The starting design is an antibody Fv, with a heavy chain (HC) and a light chain (LC), modelled against an XRE-family DNA-binding transcriptional regulator from an unclassified Prevotella, or possibly one domain of it. Nothing here was made or assayed; all structures and binding effects are predictions.

Target: MTDRDETRRRIGLRIAEIRAARKISQTQLAGLTGIKQGNISRIELGRYSVGLDTLETIARALGCTVDFVEAGE

Starting design: VH: EVQLVESGGGLIQPGGSLRLSCSASEFTFGVYLDTWVRQAPGKGLEWVSIINLNGGTNYADSVKGRFSISRDDSRNTLYLQMNSLRAEDTAVYYCARLVITFDSSGPSLAYLIWGQGTMVTVSS VL: QSALTQPPSASGSPGQSVTISCTGTRSDIGDLDHLSWYQQHPGKAPKLIISEGSIRASGVPARFSGSKSGNRASLTVSGLQTEDEADYYCSSINLSDRTIVFGTGTKVTVL

The predicted pose of the binder on its target:
């Protein structure tokens, strides 16, 4: 398992958590973003690597921004 | 407090083309999708088109293939290209923003905010 | 042609109440999703009154109230005032397929 694999799973889980907290279904998130629901599912499971623009689109649909978090905080 | 301002309406002959614009005075906080809604004189509201966050589009059957929605993010401007205009396209065209807000304790809210409209008249 | 049916008109004297129905009439609609009500005075753009069937928009008087259940929603204007004379539209928004449907509209007259 690589650091990139671990990051995909962590970010995917975070997306699923925020979506569930906002009570948005995967199908609704697909509707808002234009991303197919099956790809939303793969992204949340960490089985699909997304580019920055796609990640920003998902973040925007969830009322979030994409940013860096400094290590050691 | 976003204000949506439409422009580009006018008188055009059948078969002609027209491009509408909608400018936002400030960015809307939260999540939104931009849309066009029209109202023929003395008639009700009719949804025309919507553009989603990744740029994908959807259209009412009555305008599909003739109208094209687009957005220029650098100018915060929404467009509607109207081709092959017909008399039945005569209407006030509203830019409407579908706003989605999240409550910390409840489900999302979804509703429209409206511009003031621009009149399109298609007549010989 | 609209999937949401409203009565074409309703009227009342000042101080009375008027209730406007909004009913899904096509099989594809099912329950009313994100249901909102808009007020439109002549020559003006629509303005949001109620979202989610019952939540008043900021600055909307408490005499406006709404409810929804299944494929039916209602808007009630109590304590009717002259400025309430307007057209009223319901709208249903489905976020999954990004469809927006408007009701047929109701003209409210204050007698």

Numbering runs sequentially along each chain, and residues without HC or LC belong to the target. HC L33, HC L53 and HC I100 gather around target L32. HC L53 also reaches R60 and A61, while HC N54 hydrogen-bonds to the backbone of the T33–G34 loop. HC F102 lies against R22, I24 and L62, and the light chain's CDR-L3 covers helical residues T27, Q28 and G31. Each mutant is built on and compared with the incumbent, the best design so far.

Q: What does HC S108F do in CDR-H3?

A: It gives a predicted gain and becomes the incumbent. Serine only grazes target R22, whereas phenylalanine lies against K23 and I24. HC P107 also meets K23, and LC S96 gains a hydrogen bond to the Q28 backbone. The ring probably helps by covering the isoleucine and the nonpolar stem of the lysine.

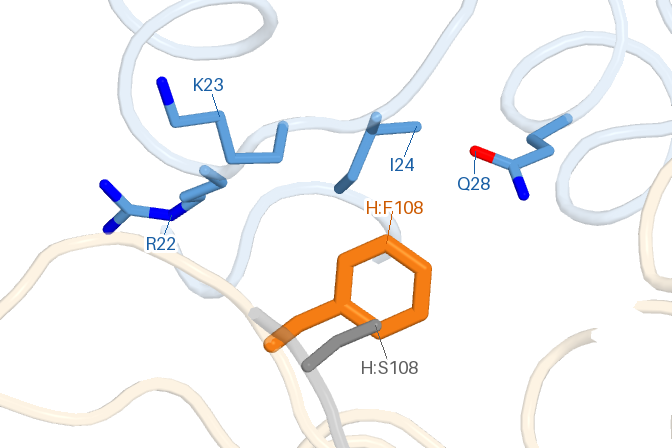
HC S108F near target R22, K23, I24 and Q28, with the old side chain gray, the new one orange and the target blue. Throughout, dashed lines are the polar contacts of just the one model drawn; a bond that most other predictions lack is treated as absent in the text.

Q: How does LC R98M, in CDR-L3, fare?

A: Computed binding goes up, and the replacement stays. Both side chains rest against target G31, but methionine may cover this glycine without the cost of partly burying a charge. HC N52 gains a hydrogen bond to the G31 backbone and contact with L32, while HC N54 loosens its hold on T33 and G34.

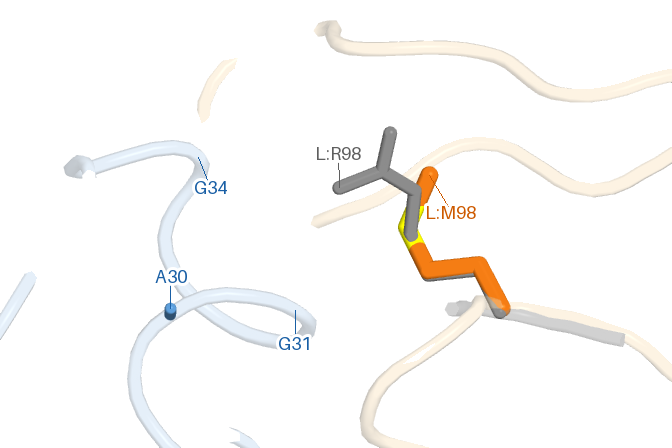
LC R98M beside target A30, G31 and G34.

Q: What happens with HC F102I + LC S96G?

A: The predicted effect is strongly negative. Isoleucine keeps target R22 and I24 but falls short of L62 and G63, which the ring reached. Glycine gives up serine's hydrogen bonds to T27 and the Q28 backbone. Either replacement could be responsible.

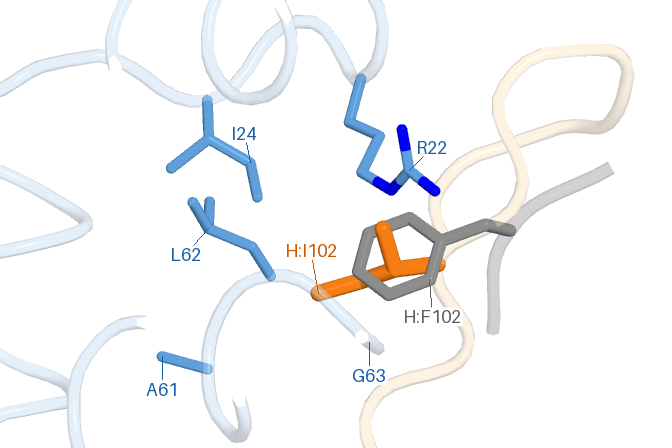
HC F102I among target R22, I24, A61, L62 and G63.

Q: And HC L33R, in CDR-H1?

A: This mutant comes out far behind in the prediction. Leucine sits against target L32, but with arginine the complex cannot be placed reliably. A long, charged side chain probably suits this nonpolar cluster poorly.

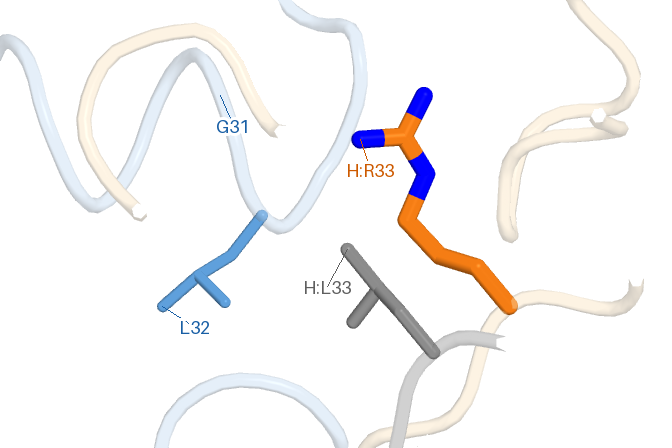
HC L33R with target G31 and L32.

Q: What follows from HC N52Q + HC L53Q in CDR-H2?

A: A large predicted loss. HC Q52 keeps the hydrogen bond to the target G31 backbone but leaves L32. HC Q53 loses leucine's backbone hydrogen bond with L32 and its close fit against L32, R60 and A61. Losing that nonpolar cover is a plausible cause, though the two replacements cannot be separated.

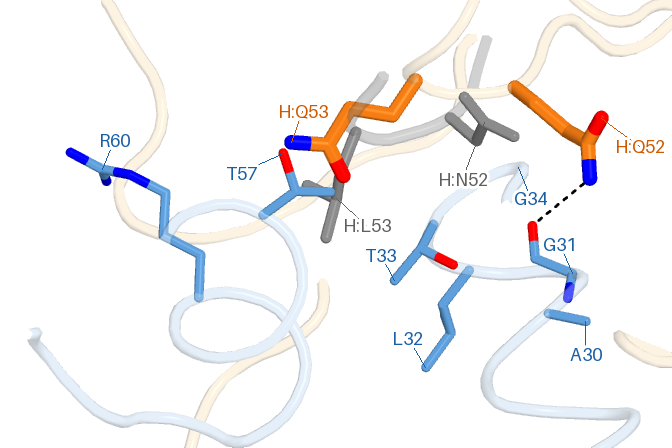
HC L53Q + HC N52Q near target G31, L32, T33, T57 and R60.

Q: How does HC L33E + HC F108I compare?

A: Computed binding goes down sharply. The old residues touched target L32 and the K23–I24 loop respectively, but the mutant has no dependable binding position. Glutamate, like arginine before it, may be an unwelcome charge beside L32, although removing the ring could also contribute.

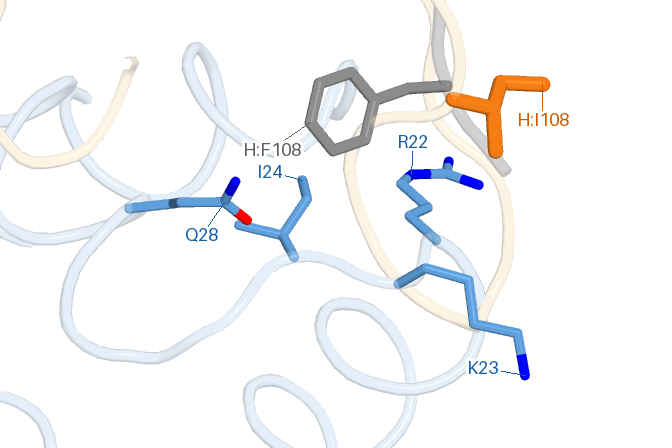
HC F108I, laid onto the earlier design's pose, with target R22, K23, I24 and Q28.

Q: What about HC G56S + LC D97E?

A: The predicted effect is positive, and both are carried forward. Neither old residue holds a steady target contact. The new serine just brushes target G34, and the glutamate still has no steady partner. HC N54 recovers its hydrogen bonds with the T33 backbone, so CDR-H2 may be better seated, but neither replacement can be credited alone.

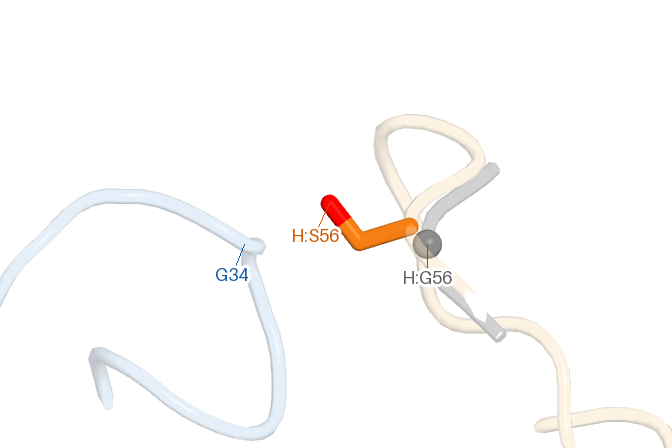
HC G56S beside target G34.

Q: What is the effect of HC I100L in CDR-H3?

A: The prediction is essentially level, so isoleucine stays. Both isomers lean on target L32, suggesting that nonpolar bulk matters more here than where the side chain branches.

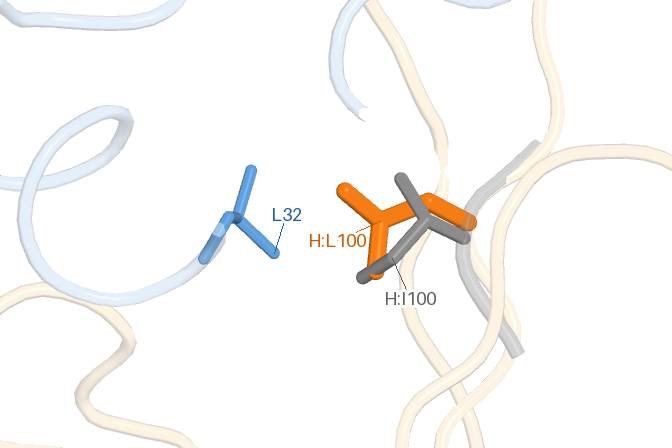
HC I100L next to target L32.

Q: How does HC P107S, in the same loop, turn out?

A: It comes out behind in the prediction. Proline rests against target K23, and serine hydrogen-bonds to it instead. A bond to an exposed lysine competes with water and may not repay the loss of proline's nonpolar surface and rigidity.

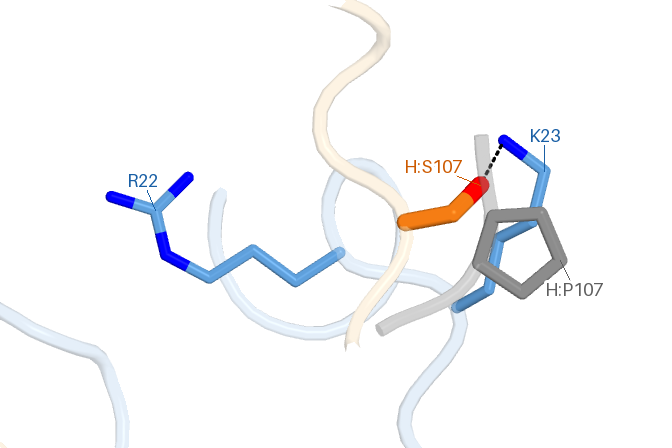
HC P107S with target R22 and K23.

Q: What does HC N54V do in CDR-H2?

A: It brings a predicted loss. Valine touches target T33 and T57 but lacks asparagine's hydrogen bonds to the T33 and G34 backbone. HC L33, HC L53 and HC I100 all lose contact with L32 too, suggesting that the asparagine helps position the surrounding interface.

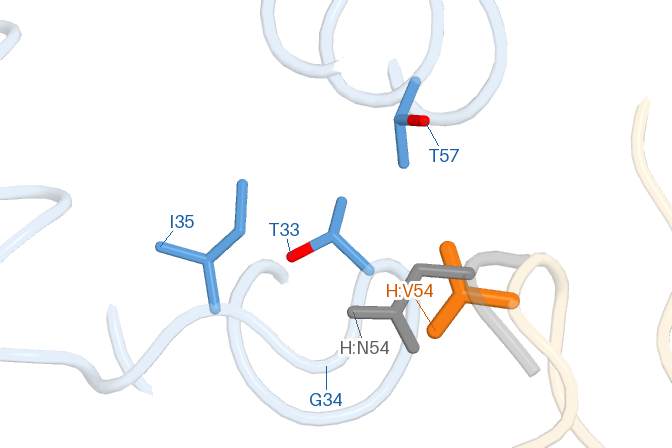
HC N54V near target T33, G34, I35 and T57.

Q: Where does HC G30N + LC D33S land?

A: Ahead in the prediction, making it the new incumbent. These CDR-H1 and CDR-L1 positions have no steady target contact before or after, so the contacts do not explain the gain.

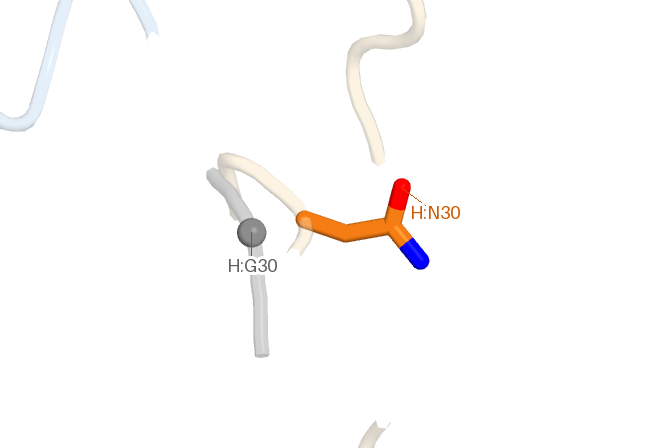
HC G30N, with no target residue close enough to draw.

Q: What comes of HC F108E?

A: Computed binding goes down steeply. Phenylalanine by now spans target K23, I24 and Q28, whereas glutamate keeps only K23. A hydrogen bond that the incumbent makes from LC H34 to Q28 also disappears. Opposite charge near the lysine apparently cannot substitute for a broad nonpolar ring.

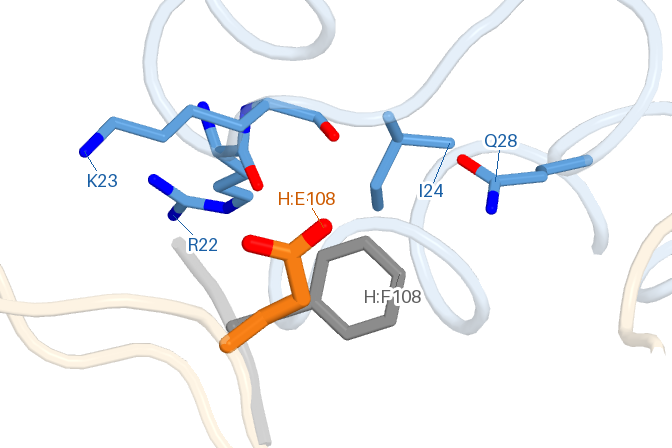
HC F108E with target R22, K23, I24 and Q28.

Q: And LC L95K, in CDR-L3?

A: The predicted loss is large. Leucine lies along target Q28, while lysine merely skims T27. HC V31 also leaves A61 and HC F108 leaves K23, so the charged side chain seems to shift the fit across the site.

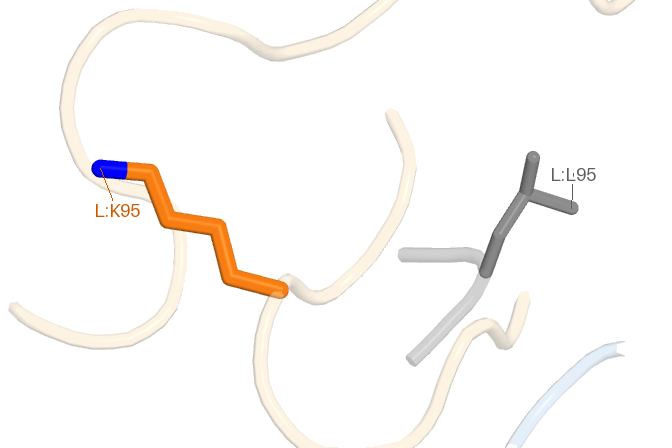
LC L95K, with the old binder laid onto the new pose and no target residue close enough to draw.

Q: How does HC F29A + LC M98H perform?

A: It falls far behind in the prediction. Histidine keeps contact with target G31 and adds a hydrogen bond to its backbone, but HC N52 loses G31 and L32, and LC H34 loses Q28. HC position 29 has no steady target contact either way, though removing its ring could unsettle CDR-H1. The cause cannot be assigned to one replacement.

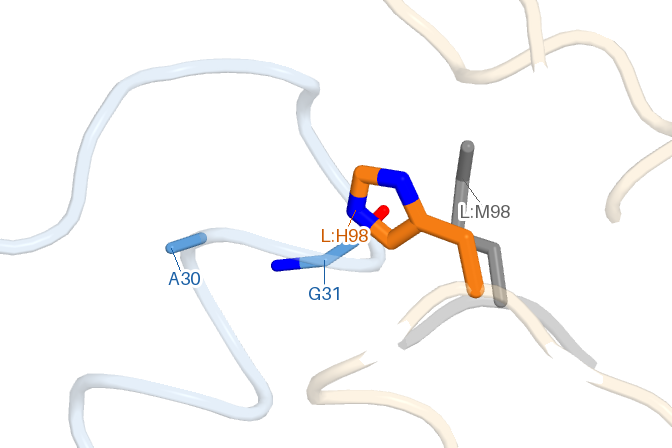
LC M98H beside target A30 and G31.

Q: What happens with HC N52V?

A: Computed binding goes up, and valine joins the incumbent. Asparagine hydrogen-bonds to the target G31 backbone and touches L32, whereas valine makes only light contact from G31 through G34. LC S96 also loses its bond to the Q28 backbone. The contacts do not account for the gain, though a compact nonpolar residue may be easier to bury here than an amide.

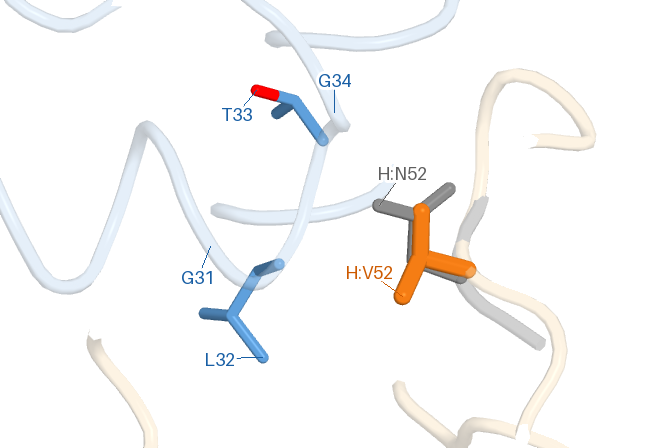
HC N52V near target G31, L32, T33 and G34.

Q: What does HC V31L + LC L95Q do?

A: The predicted effect is heavily negative. The new residues keep their respective partners, target A61 and Q28, but HC F108 leaves K23, and the hydrogen bonds from LC H34 to Q28 and LC S96 to T27 vanish. As with lysine, a polar residue at LC 95 may disturb its neighbors, though the bulkier HC L31 could also be responsible.

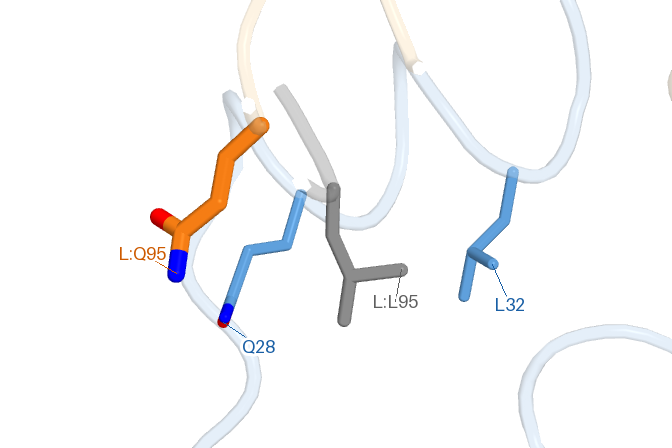
LC L95Q with target Q28 and L32.

Q: How does HC S56N, in CDR-H2, compare?

A: Computed binding hardly moves, and serine is kept. Asparagine turns a glancing contact with target G34 into a hydrogen bond to its backbone, perhaps merely replacing one that water would supply.

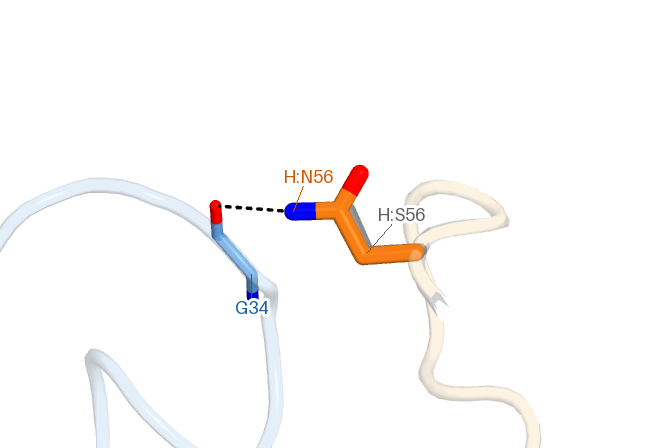
HC S56N beside target G34.

Q: What about HC N30I, in CDR-H1?

A: The predicted effect is about neutral, so the incumbent stands. Isoleucine reaches target G63 where asparagine has no steady contact, but HC P107 loses K23, and the two changes may cancel.

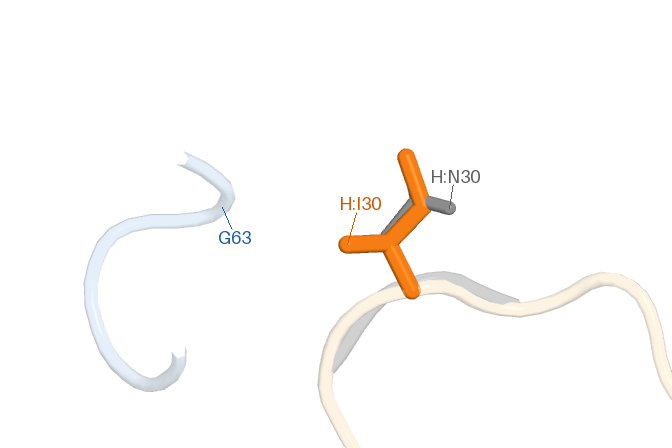
HC N30I next to target G63.

The best design overall carries HC G30N + HC N52V + HC G56S + HC S108F + LC D33S + LC D97E + LC R98M. It comes out far ahead of the start in the prediction, with a confidently modelled interface.

Final design: VH: EVQLVESGGGLIQPGGSLRLSCSASEFTFNVYLDTWVRQAPGKGLEWVSIIVLNGSTNYADSVKGRFSISRDDSRNTLYLQMNSLRAEDTAVYYCARLVITFDSSGPFLAYLIWGQGTMVTVSS VL: QSALTQPPSASGSPGQSVTISCTGTRSDIGDLSHLSWYQQHPGKAPKLIISEGSIRASGVPARFSGSKSGNRASLTVSGLQTEDEADYYCSSINLSEMTIVFGTGTKVTVL

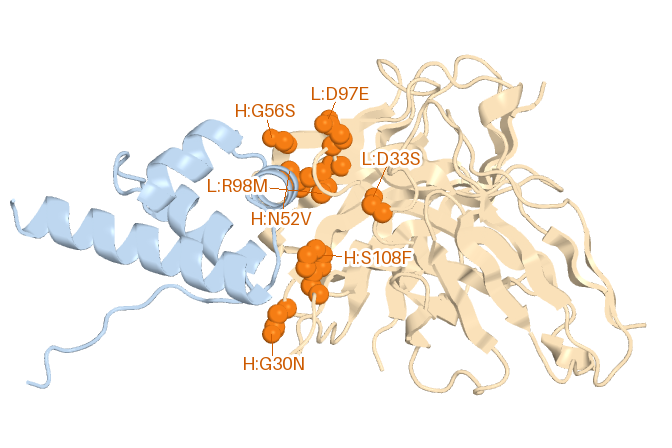
The final complex, with the target pale blue, the binder pale orange and the side chains that differ from the start as orange spheres.

The predictions favor nonpolar cover around target L32: leucine at HC 33 and HC 53, isoleucine or leucine at HC 100, and methionine at LC 98, which also covers G31. They favor a compact valine at HC 52 and leucine at LC 95 against Q28. Around R22, K23, I24 and L62, the preferred arrangement is HC P107 with aromatic rings at HC 102 and HC 108, although the evidence for HC F102 and HC L53 comes only from paired replacements.

Polar contacts appear useful in specific places, most clearly HC N54 against the T33–G34 backbone. The final model also pairs LC S96 with T27 and LC H34 with Q28. The predictions disfavor arginine at HC 33, glutamate at HC 108 and lysine at LC 95, each a charge in place of a nonpolar contact, and they give no reason to add a hydrogen bond for its own sake.